# Fitting a nanobody to the acidic loops of a TY-Chap domain

Carboxylates are comfortable in water, and a binder that covers them has to make up for the water it displaces. That is the problem posed by this site on the TY-Chap central domain-containing protein from Actinomadura, where acidic loops border strands carrying a mix of greasy and charged side chains.

The target sequence: MSRETTVAYVEKILSSYLETDELVRDEEGDIPIRRGSALYYVRVGQREPYRVEVVSSVLSGVEESYELLRELNEINSGIYGIQAYHRKGRVIFSADMLAESLQAEELERACALISGCADKYDDELQAKFGGRKTFEDAE

The starting binder, a 117-residue nanobody: EVQLVESGGGLVQPGRSLTLSCAASGSISLVYRVGWYRQAPGKQRELVAAILADTTNYADSVKGRFTISRDNAKNSIYLQMNSLRPEDTALYYCARQDAAKDDPIYWGQGTQVTVSS

Every structure here, and every verdict on binding, is computed rather than measured. Numbering runs sequentially along each chain, with no antibody scheme, and residues belong to the binder unless marked as the target's. Each mutant is made from the best design so far and compared with it.

## The CDR3 tip and CDR1

The starting nanobody has no reliable modelled pose, so A100 and K101 in CDR3 have no known partners. Assume A100V and K101N are introduced. Is binding predicted to drop?

Prediction: Yes, it drops. The mutant also lacks a dependable pose, leaving no contacts to explain why.

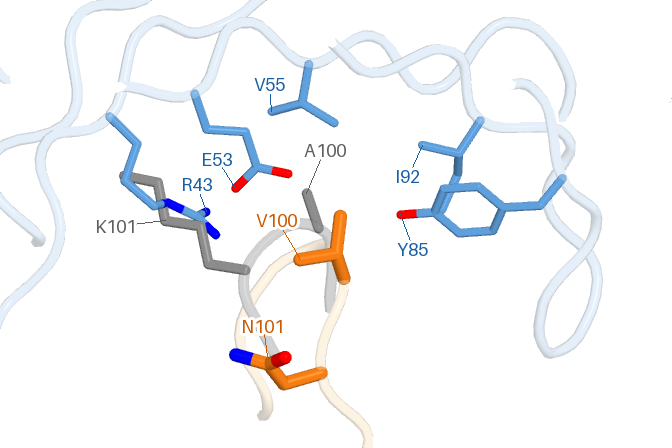
A100V and K101N near target R43, E53, V55, Y85 and I92, with the old binder overlaid on the new pose (old side chains gray, new ones orange, target residues blue). In every panel, a dashed line is a polar contact in that particular model; the text follows the consensus of the predictions, so the two can differ.

G26 in CDR1 likewise has no assignable contacts. How does G26Y with K101H rate as a modification?

Prediction: Harmful, most likely. With both rings added, placement stays uncertain, and so does the cause.

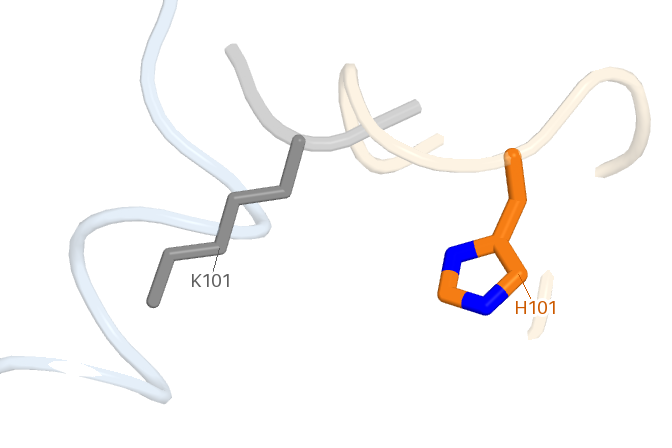
K101H, with the old binder overlaid on the new pose and no target residue near enough to draw.

Is A100S with K101D, at the same unplaced CDR3 tip, an upgrade?

Prediction: No, a downgrade. An extra acid might be unwelcome on this target, but no trustworthy pose supports that guess.

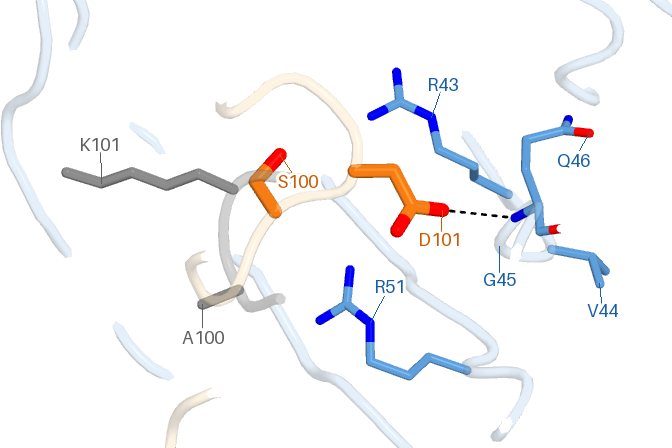
A100S and K101D near target R43, Q46 and R51, with the old binder overlaid on the new pose.

V31 sits in CDR1, its partners also unknown. What does trimming it, V31A, do to binding?

Prediction: It strengthens binding greatly. The nanobody now takes a definite pose, with A31 against target P32. A methyl group probably fits where branched valine crowds the surface. V31A is carried forward.

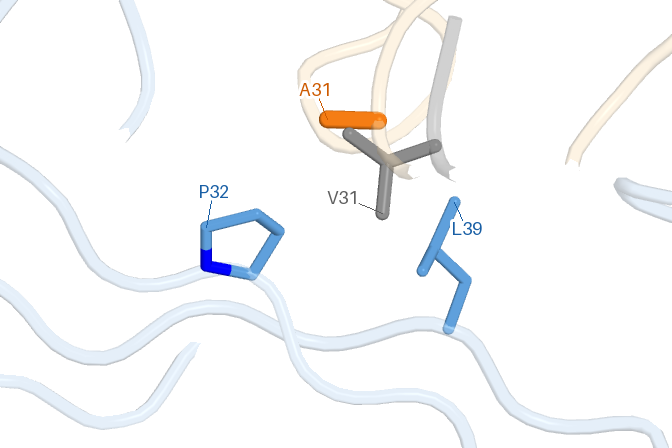
V31A beside target P32 and L39.

## Around the target's strands

L52 in CDR2 rests against target L39, T134 and F135. Up, down or flat: where does L52I send binding?

Prediction: Down. Of those partners, I52 keeps only target F135. R33 gains a hydrogen bond to the backbone of target E136, but L30 leaves target V24. Branching nearer the backbone may keep isoleucine from spanning the patch, so leucine stays.

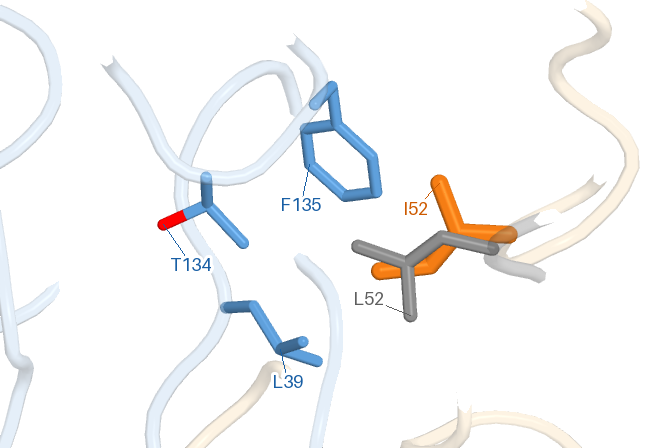
L52I among target L39, T134 and F135.

S29 in CDR1 grazes target V24, while A100 touches target L39. Suppose S29N and A100L go in together. Is binding predicted to drop?

Prediction: No, it rises. N29 settles against target V24 and hydrogen-bonds to the backbone of target R25. L100 spreads across target L39, Y40, Y41 and S57, and L30 picks up target I33. The extra buried surface, the hydrogen bond or both could be responsible, and both mutations are kept.

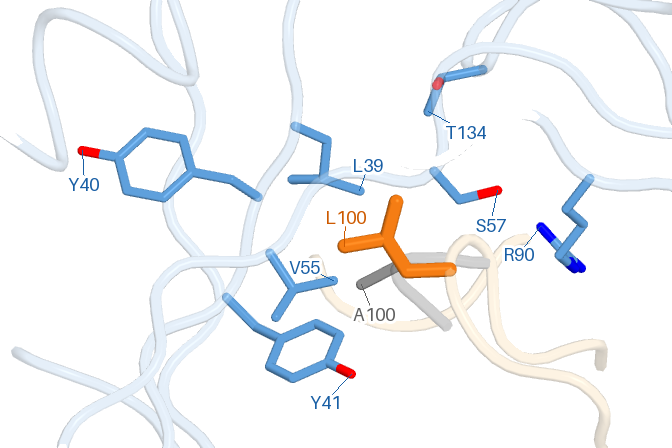
A100L with target L39, Y40, Y41, S57 and their neighbours.

## CDR1 and its neighbouring loops

Y32 lies along target D26 and E27, hydrogen-bonding to the latter's backbone, while I105 in CDR3 has no consistent partner. How does Y32F with I105D rate?

Prediction: Very harmful, most likely. The pose becomes unreliable. Losing the tyrosine hydroxyl may remove an anchor, or the new aspartate may unsettle CDR3; this pair cannot separate the two.

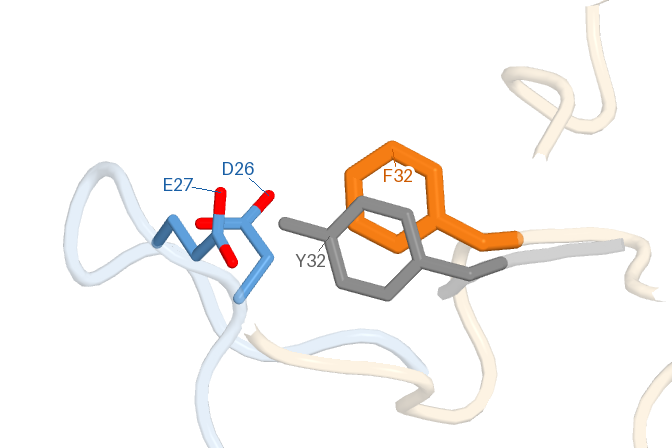
Y32F near target D26 and E27, with the mutant overlaid on the earlier pose.

L30 nestles among target V24, P32 and I33. T55 in CDR2 hydrogen-bonds to target R34 and touches target F135. Is L30R with T55S an upgrade?

Prediction: No, a large downgrade. R30 only brushes target V24 and R34. S55 keeps target F135 but loses the hydrogen bond, and N57 loses its own to the backbone of target F135. Arginine seems ill suited to a greasy patch, though either mutation could contribute.

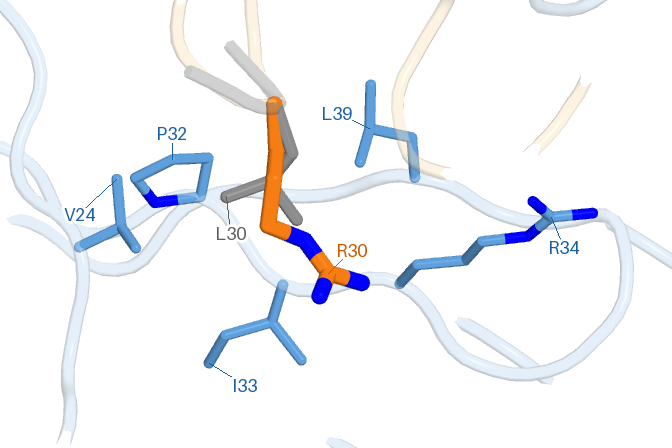
L30R near target V24, P32, I33 and R34.

A99 in CDR3 skims target L39 and R90, and Y32 still leans on target D26 and E27. What does Y32H with A99Y do to binding?

Prediction: It weakens binding sharply. No dependable pose remains. Histidine may be a poor substitute at 32, and tyrosine may be too bulky at 99.

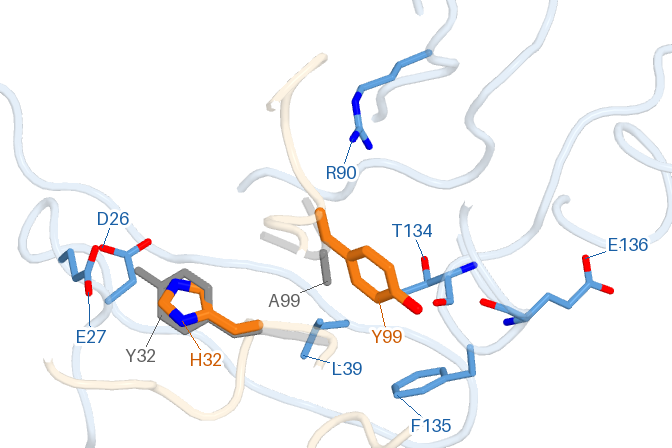
Y32H and A99Y near target D26, E27, L39 and R90, with the mutant overlaid on the earlier pose.

R33 in CDR1 hydrogen-bonds to the backbone of target T134 and touches target A138. Does R33D send binding up, down or leave it flat?

Prediction: Far down. The pose is again uncertain. Aspartate cannot donate arginine's hydrogen bonds, and the target's acidic tail plausibly repels it.

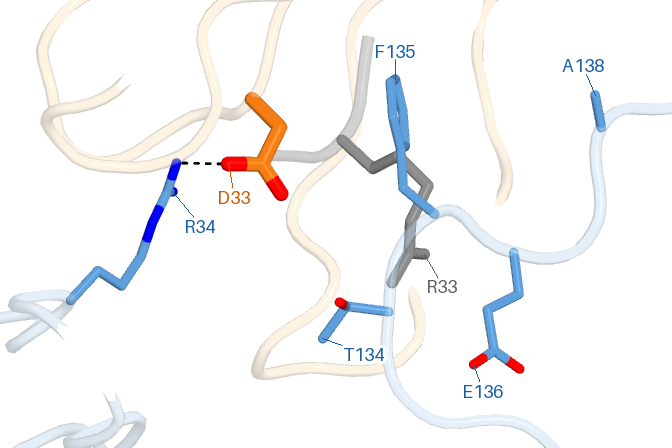
R33D near target T134, F135, E136 and A138.

Now assume Y32H alone replaces the tyrosine on target D26 and E27. Is binding predicted to drop?

Prediction: Yes, steeply, even without A99Y. H32 hardly reaches target E27, and the hydrogen bonds from S27 to target E27 and from N29 to target R25 disappear. Tyrosine's length and hydroxyl appear to help seat this whole stretch of CDR1.

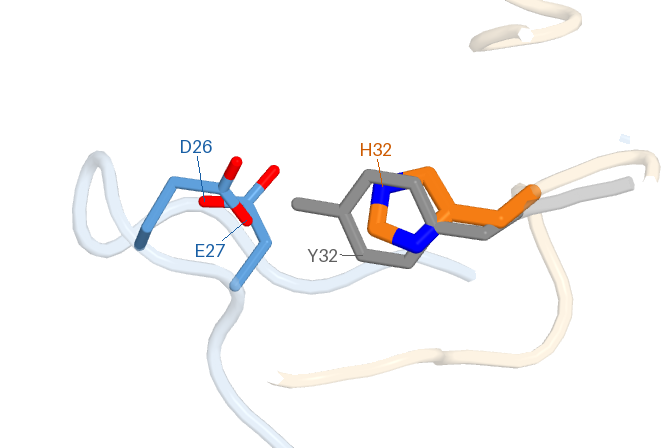
Y32H beside target D26 and E27.

## CDR3 and the target's charged loops

Q97 in CDR3 makes glancing contact with target A138, while L100 covers target L39, Y40, Y41 and S57. How does Q97I with L100I rate?

Prediction: Strongly harmful, most likely. The nanobody adopts a different pose, with no steady partner for I97. I100 meets target Y41, R43, V55 and I92, and its backbone hydrogen-bonds to target R90. Either isoleucine might reshape the loop, so equal greasiness at 100 is no guarantee of equal fit.

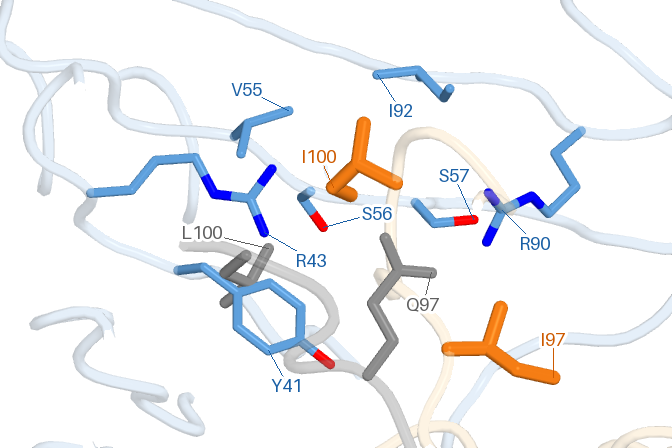
Q97I and L100I near target Y41, R43, V55, R90 and I92, with the old binder overlaid on the new pose.

A53 in CDR2 lightly touches target R34 and F135, and D98 in CDR3 sits near another acid, target D26. Is A53S with D98H an upgrade?

Prediction: Yes, an upgrade. S53 rests against target R34 and H98 against target D26, each hydrogen-bonding to its partner. Relief of charge repulsion probably helps, but its share cannot be separated from the serine's. Both mutations join the best design so far.

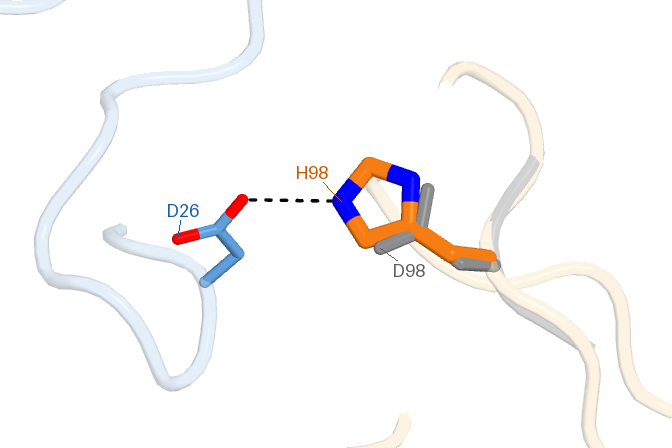
D98H beside target D26.

With H98 hydrogen-bonded to target D26, what does H98K do to binding?

Prediction: It weakens binding. K98 trades target D26 for a salt bridge with target E28, while the backbones of S27 and A99 lose their hydrogen bonds to target E27 and R90, respectively. The new charge pair apparently does not repay that disturbance, and histidine stays.

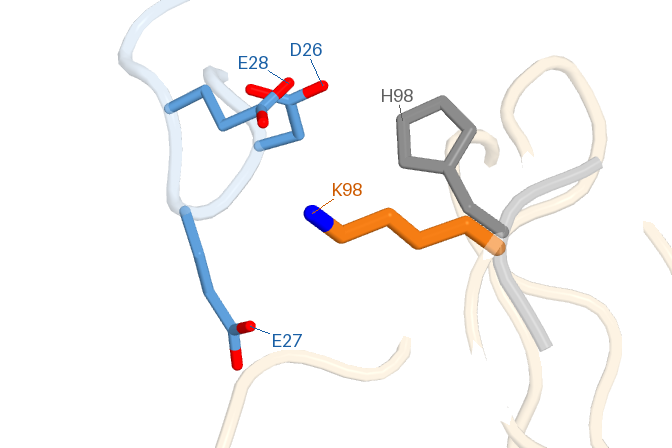
H98K near target D26, E27 and E28.

R33 holds the backbone of target T134. K101 forms salt bridges with target D26, E28 and D30, lies against target Y41 near the like-charged target R43, and hydrogen-bonds through its backbone to target R90. Up, down or flat for R33Q with K101Y?

Prediction: Down, by a lot. Q33 finds no lasting partner, and Y101 has hydrogen bonds to target D30 and R43 in place of the salt bridges. L52 and N57 also lose contacts with the target's tail. Removing either positive charge could be costly on so acidic a surface.

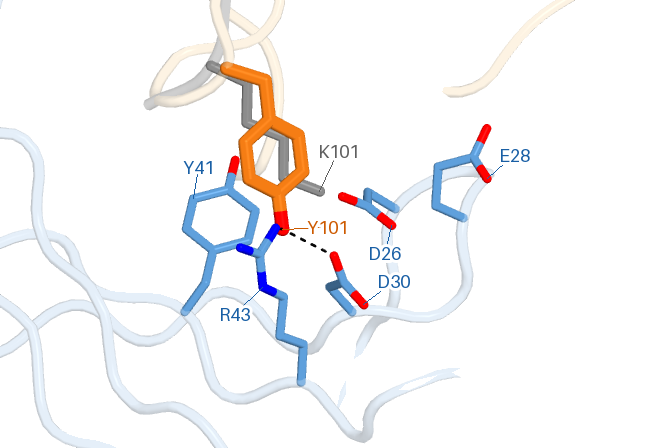
K101Y among target D26, E28, D30, Y41 and R43.

Suppose R33A alone removes the side chain that bonds to target T134. Is binding predicted to drop?

Prediction: Yes, heavily. A33 makes no stable contact, L30 leaves target I33, L52 leaves target T134, and S53 loses its hydrogen bond to target R34. Since no acid is added this time, arginine itself seems to matter, perhaps by positioning both CDR1 and CDR2.

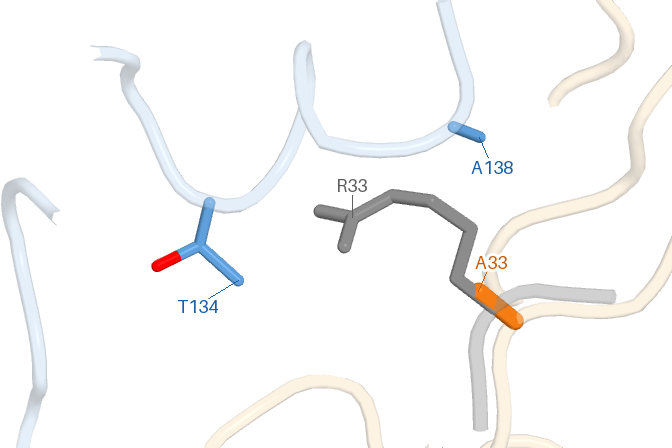
R33A near target T134 and A138.

A31 sits against target P32, and K101 pairs with target D26, E28 and D30. How does A31Y with K101I rate?

Prediction: Very harmful, most likely. The nanobody can no longer be placed reliably. Crowding at 31 would fit the earlier valine result, and isoleucine cannot form salt bridges, but neither effect is isolated.

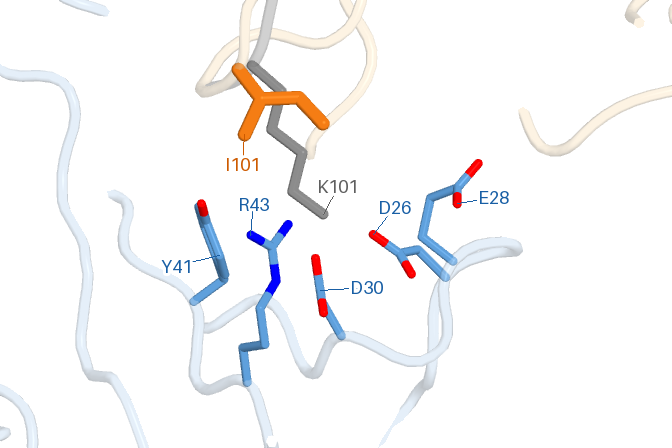
K101I near target D26, E28, D30, Y41 and R43.

## The whole interface

The best design overall carries S29N, V31A, A53S, D98H and A100L. It has a confidently modelled interface and is predicted to bind far better than the start.

Its sequence: EVQLVESGGGLVQPGRSLTLSCAASGSINLAYRVGWYRQAPGKQRELVAAILSDTTNYADSVKGRFTISRDNAKNSIYLQMNSLRPEDTALYYCARQHALKDDPIYWGQGTQVTVSS

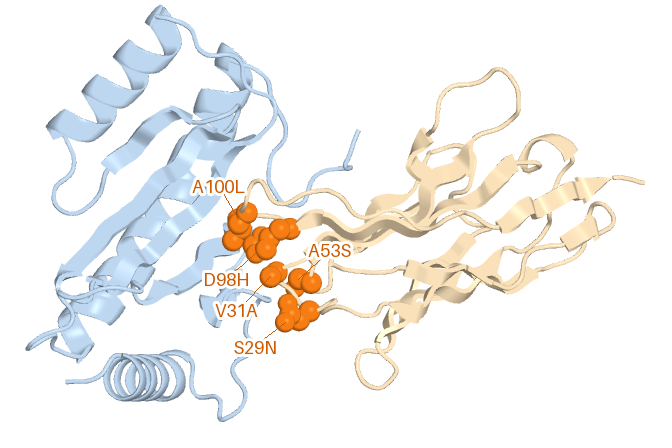
The final complex, with the target pale blue, the binder pale orange and side chains that differ from the start as orange spheres.

In CDR1, the predictions favor a small alanine at 31 against target P32, tyrosine at 32 along target D26 and E27, and arginine at 33 reaching the backbone of target T134. In CDR2, they favor leucine at 52, spanning strand and tail. Single mutations support each of these choices.

In CDR3, they favor histidine over lysine at 98, facing target D26. Paired mutations, which are weaker evidence, point to leucine at 100 on the target's strands and lysine at 101 among its acids. They also suggest a greasy residue at 30 and hydrogen-bonding side chains at 29, 53 and 55.

The predictions argue against bulk at 31, shorter side chains at 32 or 33, acids facing the target's acids, and treating isoleucine as interchangeable with leucine. Even on this acidic site, they favor positive charge only where it fits without disturbing the neighbouring hydrogen bonds.